Mutating a minibinder against an RNA 2',3'-cyclic phosphodiesterase

The target was RNA 2',3'-cyclic phosphodiesterase from Burkholderiaceae.

Target sequence: MARLFVAIQPPAALVADLLRIVPAQHGIRPTMAAQLHLTLRFLGEQDDPTAVRIERVLSEVAAPSVVLQVKGVGRFRGRQGAILWAGLEASAPMQALVDAITAALEREGIPPERRRFWPHLTLARCRPEVPEHVLRDWLAARRALSLPACTIDRFVLFESVLDRQGARHVARAVYPLVANGPDRCPQR

Starting binder: NQLSEEYQEAADALEEYFDELEDEYFGGEISAEELRAIVRKMIDFLKKEGLFNEELKEAFDEMFELADNSDSGYVSFDEFSEKFDKLIKAMRSQ

Folding the sequences together gives this model.
């Protein structure tokens, strides 16, 4: 059995920028830099033959490069406390990539997810003792968060491995995205 | 002691594993089939580490019952979360 997900890894510069905005507060645990990602498709536990078919069928995905543009922050209630996240601007190329992944997986008998795609990056997990005003103040301070956009030229099939060191992500395969053409790189 | 520390480390590892599920399933449902696969993976992890015992088996049996009693073939992730909390409590009490 292999626990699989399809994701985009943000470039190191964006990861560094995101982790700098996490509150420096006792009880707030930032996401490890190596684990920060945008999930495109969660696959859950798959047997080894199915994992091989998934790896192969994802190579058939042809989709344009996508741009990551951070759009604000938010939180939701987790099992133990708040989970803090950075939102991403929805875009037609990002939705087209998710749709292409879904279609490829359907050819292998793997049904679409029941939930609507919601692009976000999990930044931190909060213990229940973190004061509410810390979280409210952070949300207010970061409501208009804007970071430099970055172009993504690949996506990754990850396995999440559980061992005595905890949960860690192993890249099983890396897949290119198709260049959109010369005028898709915005001037600074 | 060393055994108690091993239970704390294993509980930390399982909580990291569950954190990833929480990101994907929050406020929703998980299929009974996926729930059983997750429970088997957690059991296999604890057996490999030499930490599986009868108290922990009871907590896992409650998770299997949750999956087995679903009429729709789906389980509320909040209900699974509650059973997971019982498992973690049992582990940290070792």

All structures and binding effects here were computed, so experiments might show something different.

1. Predicted affinity after p.Glu16Arg stood above that of the starting binder. In the binder's first helix, Glu16 had hydrogen-bonded to the backbone of target Ala167, whereas arginine reached the backbone of Gln165 in the same loop. Removing an acid near target Arg164 may have helped, though neighbouring contacts shifted too. This design became the incumbent, the best so far and the base for further mutation.

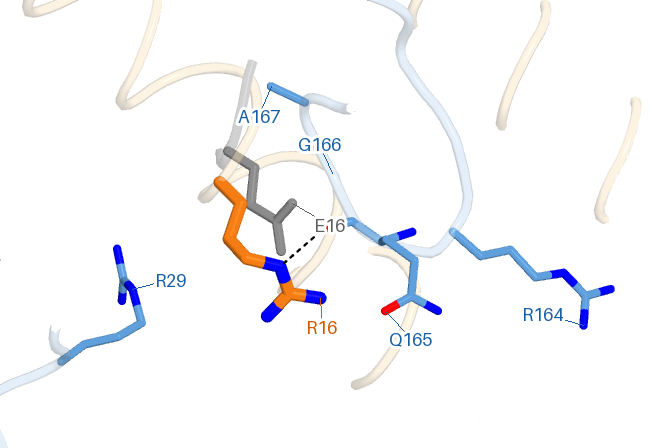
Binder mutation p.Glu16Arg, old side chain gray and new orange, with target Arg164, Gln165 and Ala167 in blue. The close-ups each come from a single predicted structure, whose polar contacts are dashed; the text goes by what most predictions agree on, which may be fewer bonds.

2. With p.Lys41Phe, modelled binding weakened sharply. Lys41, in the binder's second helix, had formed a salt bridge with target Glu45 and a hydrogen bond to the backbone of target Met1. Phenylalanine could make neither, and lay against target Glu45 and Leu162. Either the missing charge or the bulky ring could have been responsible. The incumbent stayed.

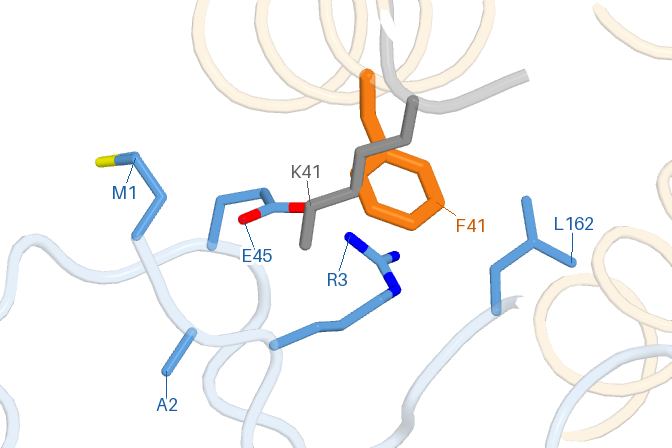
The p.Lys41Phe site, with target Met1, Glu45 and Leu162.

3. The predicted consequence of p.Tyr17Asp was strengthened binding. The first-helix tyrosine had rested against target Leu162 and Ala167. Aspartate kept the leucine contact and formed a salt bridge with target Arg3, which also exchanged binder Glu24 for Glu20 as a partner. A small acid plausibly suited this positively charged spot, and the design became the incumbent.

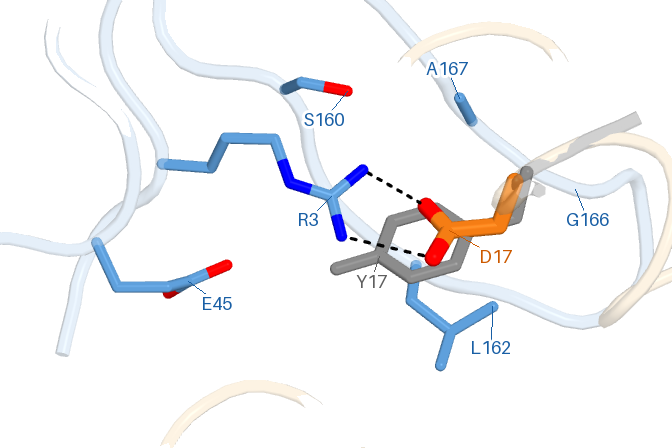
The p.Tyr17Asp site, with target Arg3, Leu162 and Ala167.

4. Computed affinity after p.Asp19Gly/p.Leu21Asp/p.Asp23Pro fell far below the incumbent's. Binder Asp19 and Asp23 had paired with target Arg125, while binder Leu21 had leaned on target Arg3 and Phe42. The mutant could not be placed reliably, so its contacts were unknown. Lost charge pairs, lost packing and the tendency of glycine and proline to disrupt helices were all possible causes. The design was discarded.

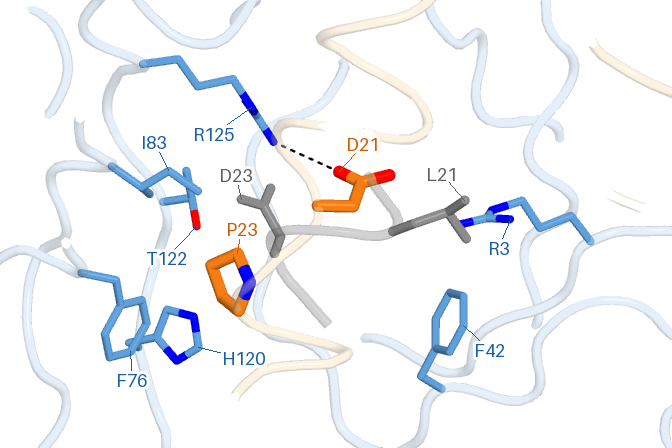
Mutations p.Leu21Asp/p.Asp23Pro, with target Arg3, Phe42, Thr122 and Arg125.

5. With p.Lys41Ile, predicted binding held steady, and the incumbent remained. Isoleucine touched target Glu45 but gave up lysine's salt bridge to it and its contact with target Leu162. The charge pair therefore seemed dispensable, pointing to ring shape or bulk as phenylalanine's earlier problem, although binder position 17 had changed in between.

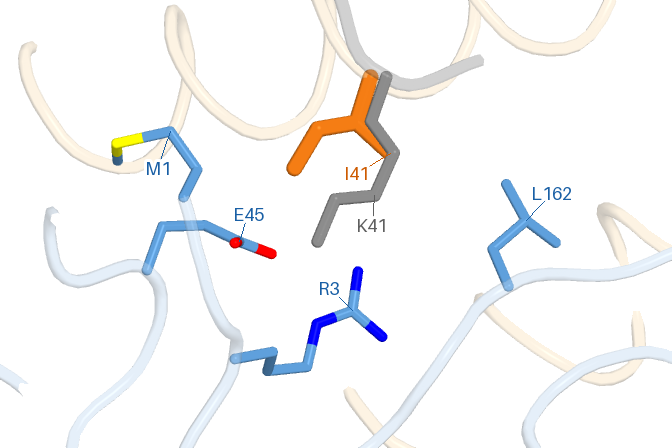
The p.Lys41Ile site, with target Arg3, Glu45 and Leu162.

6. The modelled consequence of p.Phe26Val/p.Ala37His/p.Phe84Glu was preserved binding. In a binder loop, Val26 still met target Phe76 but lost Trp118 and a hydrogen bond to Arg115. Binder His37 added contact with target Met1, and Glu84, in the fourth helix, replaced packing against target Arg79 with a salt bridge. Gains may have offset losses; none of the mutations was kept.

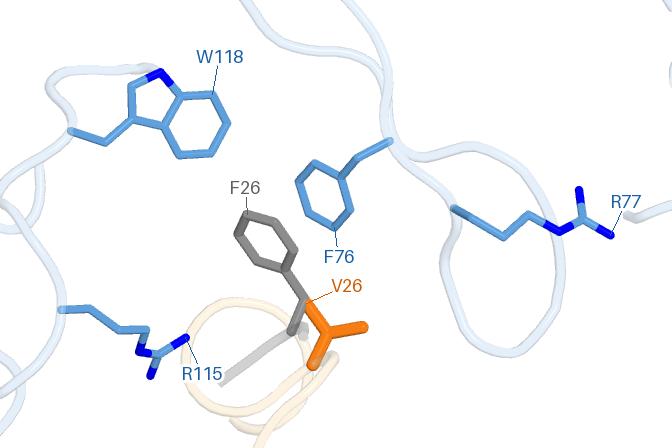
The p.Phe26Val site, with target Phe76, Arg115 and Trp118.

7. Expected affinity after p.Glu49Asn stood level with the incumbent's. Glu49, in the binder's second helix, had lain against target Arg164 in a salt bridge, and asparagine offered a hydrogen bond instead. A neutral polar partner apparently sufficed for this loop arginine, but the mutation was not carried forward.

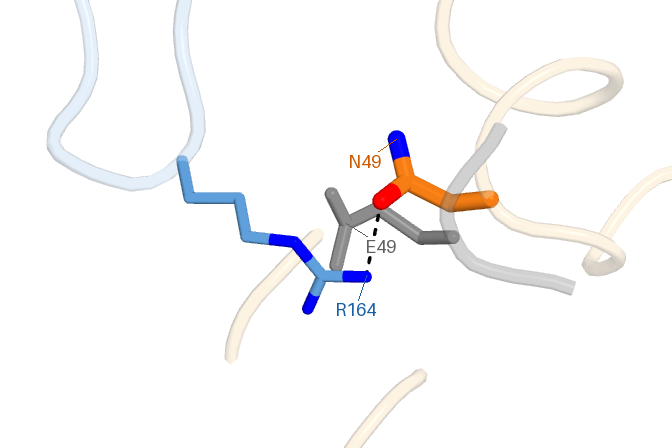
The p.Glu49Asn site, with target Arg164.

8. With p.Asp17Phe/p.Glu34Gln/p.Arg40Gln, computed binding was essentially unchanged. Binder Phe17 retained contact with target Leu162, but the salt bridges from binder positions 17 and 20 to target Arg3 disappeared. Binder Gln34 gained a hydrogen bond to the backbone of target Glu45, perhaps compensating. Position 40 had no lasting target contact before or after. The incumbent stayed.

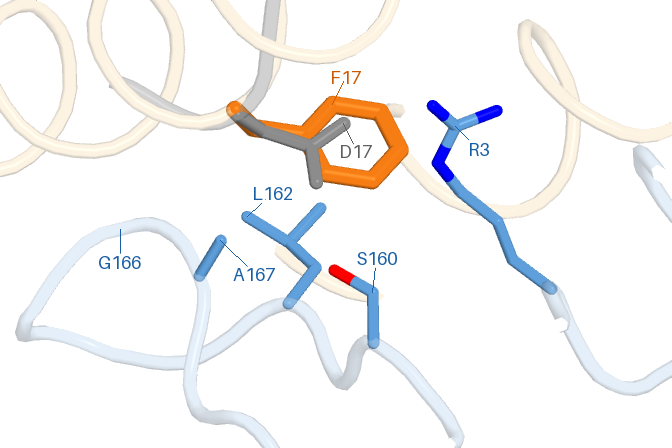
The p.Asp17Phe site, with target Arg3 and Leu162.

9. The predicted consequence of p.Phe45Val was weakened binding. From the binder's second helix, Phe45 had covered target Leu162, Asp163 and Arg164. Valine only grazed Leu162, and binder Leu14 lost its hold on that residue too. The short, beta-branched side chain may have suited the helix or the target loop poorly, and it was dropped.

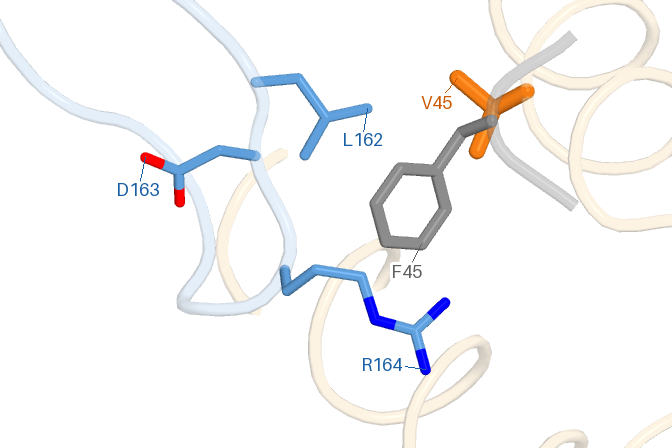
The p.Phe45Val site, with target Leu162, Asp163 and Arg164.

10. Modelled affinity after p.Lys41Tyr stood below the incumbent's. Tyrosine lost the salt bridge to target Glu45, yet pressed against target Arg3, Glu45 and Leu162 and hydrogen-bonded to the backbone of Ser160. Those contacts did not explain the decline, but the parallel with phenylalanine suggested that a rigid ring fitted badly here. Lysine was retained.

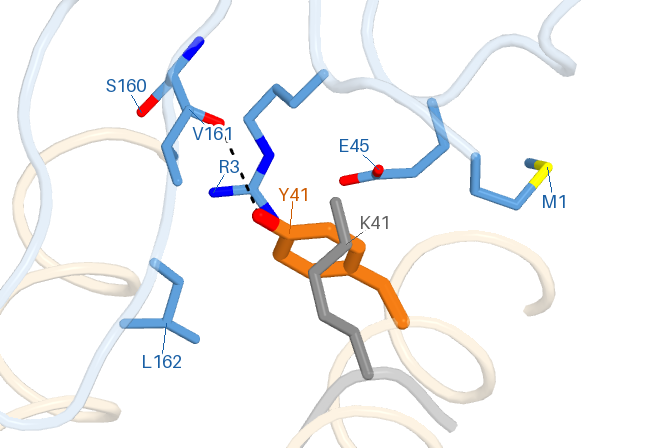
The p.Lys41Tyr site, with target Arg3, Glu45, Ser160 and Leu162.

11. With p.Asp23Gln, expected binding held steady. Binder Asp23 had touched target Thr122 and paired with Arg125, whereas glutamine hydrogen-bonded to Thr122. The new bond may have made up for the lost charge, especially with binder Asp19 still available to target Arg125. The incumbent was unchanged.

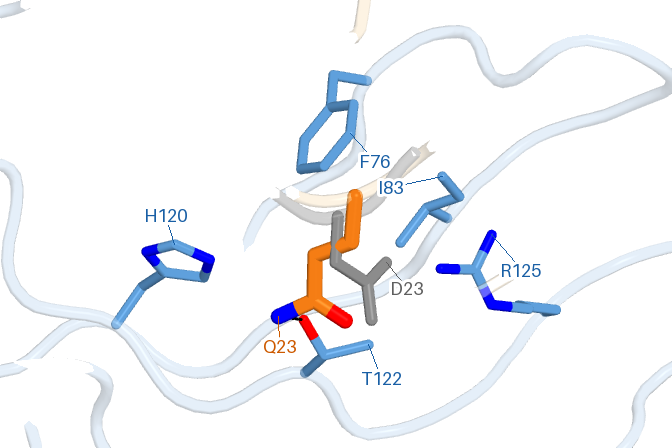
The p.Asp23Gln site, with target Thr122 and Arg125.

12. The computed consequence of p.Tyr74Glu was preserved binding. Tyr74, on the binder's second strand, had rested against target Arg114, and glutamate formed a salt bridge with it instead. Arginine can partner either rings or acids, and here the two seemed comparable. The mutation was not adopted.

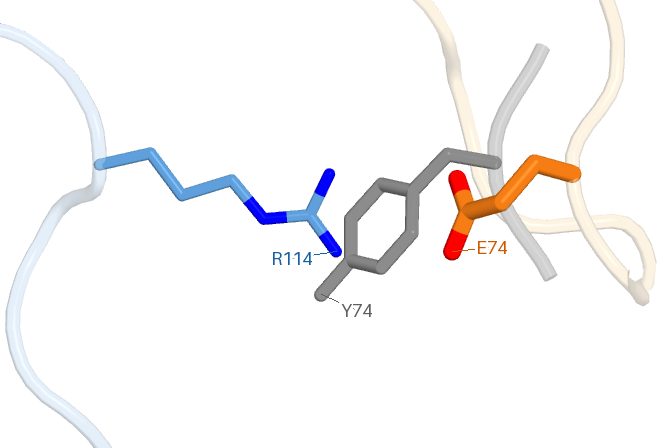
The p.Tyr74Glu site, with target Arg114.

13. Predicted affinity after p.Glu22Asp roughly matched the incumbent's. The shorter first-helix acid no longer reached target Ile83 or Arg125, but still sat against Gly78 and Arg79 and bonded to the latter's backbone. Holding that target loop may have been enough. The incumbent kept its glutamate.

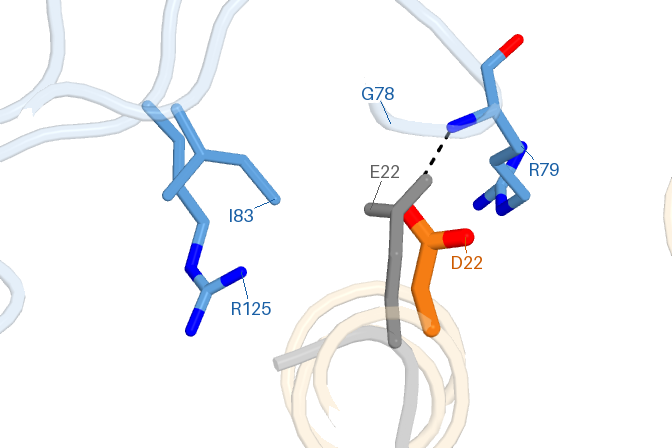
The p.Glu22Asp site, with target Gly78, Arg79, Ile83 and Arg125.

14. With p.Ala37Lys, modelled binding stayed about the same. Binder Ala37 had simply touched target Glu45; lysine also hydrogen-bonded to its backbone and reached target Met1. The cost of ordering a long, flexible side chain may have cancelled these gains. Alanine stayed.

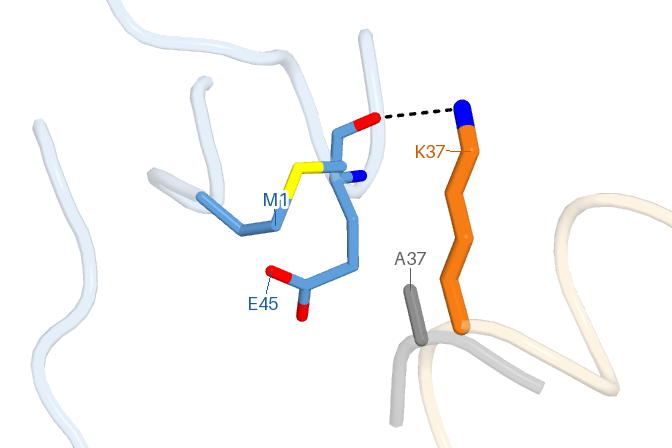
The p.Ala37Lys site, with target Met1 and Glu45.

15. The predicted consequence of p.Arg16Ser/p.Glu34Gln/p.Lys41Arg was strengthened binding. By now binder Arg16 only brushed the target loop, whereas serine nestled against Gly166 and bonded to the backbone of Ala167. Binder Gln34 removed a negative charge near target Glu45 and bonded to its backbone. Binder Arg41 kept lysine's contacts with target Glu45 and Leu162, added a bond to the backbone of Ser160, and lay against target Arg3 despite their like charges. No single mutation could be credited, and all three entered the new incumbent.

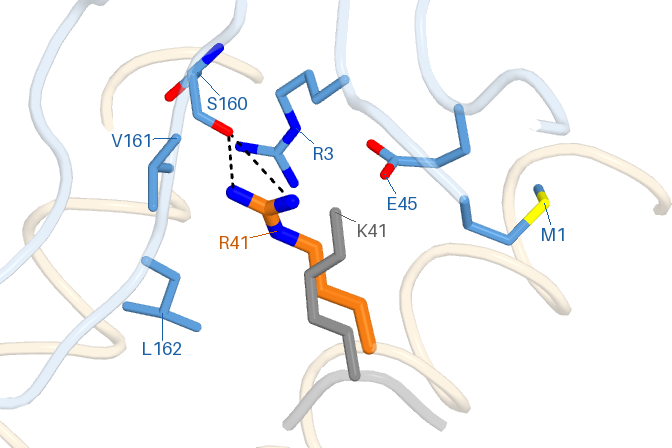
The p.Lys41Arg site, with target Arg3, Glu45, Ser160 and Leu162.

16. Computed affinity after p.Glu9Asp/p.Arg41Trp/p.Ser81Trp dropped far below the incumbent's. Binder Asp9 lost the salt bridge to target Arg164, and binder Trp41 kept its packing but lost the polar bonds to target Glu45 and Ser160. Binder Trp81 settled against target Arg79, which serine had hardly reached. The result fitted the earlier trouble with rings at position 41, though the other mutations could have contributed. The design was discarded.

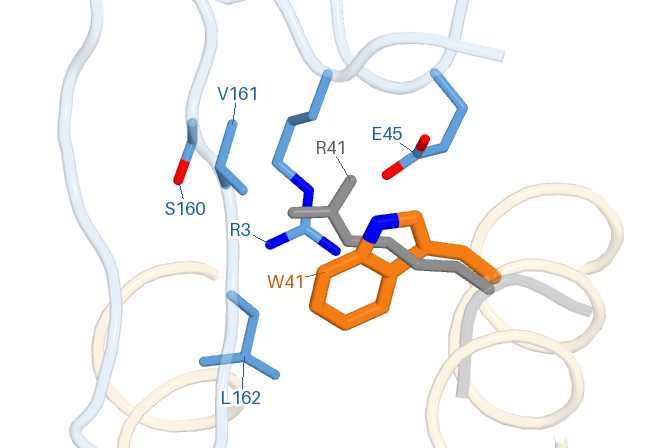
The p.Arg41Trp site, with target Arg3, Glu45, Ser160 and Leu162.

17. With p.Phe45Asn, predicted binding held steady, leaving the incumbent in place. Asparagine let go of target Asp163 and Arg164 but, unlike valine, stayed packed against Leu162. That contact may have mattered more than an aromatic ring, although the two substitutions were made in different incumbents.

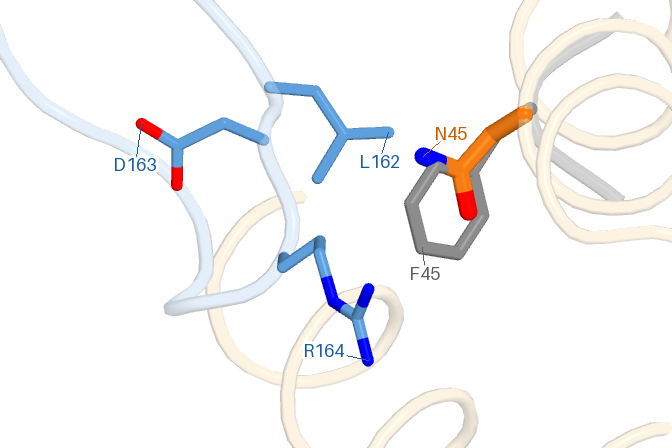
The p.Phe45Asn site, with target Leu162, Asp163 and Arg164.

Design 15 was the best overall, differing from the start by p.Glu16Ser/p.Tyr17Asp/p.Glu34Gln/p.Lys41Arg. It was predicted to bind far better than the starting binder, through a confidently modelled interface.

Final binder: NQLSEEYQEAADALESDFDELEDEYFGGEISAEQLRAIVRRMIDFLKKEGLFNEELKEAFDEMFELADNSDSGYVSFDEFSEKFDKLIKAMRSQ

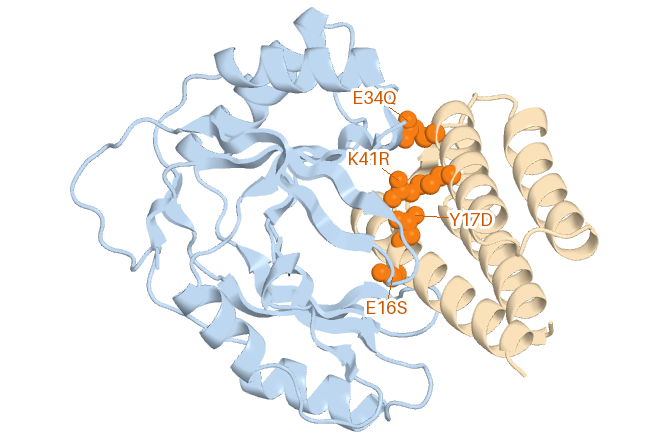
The final complex, with the target pale blue, the binder pale orange and side chains that differ from the start as orange spheres.

The predictions favored an acidic first helix facing the target's arginines: binder Asp17 and Glu20 at Arg3, Asp19 and Asp23 at Arg125, and Glu15 and Glu22 at Arg79. Alongside, binder Leu21 and Tyr25 covered target Phe42, and binder Phe26 met target Phe76 and Trp118. As a group, a small polar residue at binder position 16, an amide at 34 and arginine at 41 were favored, each bonding to the target's backbone. Position 45 appeared to need a side chain that stayed against target Leu162.

Individual salt bridges from binder positions 22, 23 and 49 seemed expendable, and extra contacts at 37 brought no predicted gain. The changes to avoid were aromatic rings at 41, valine at 45, and the combination of glycine at 19, aspartate at 21 and proline at 23 in the first helix.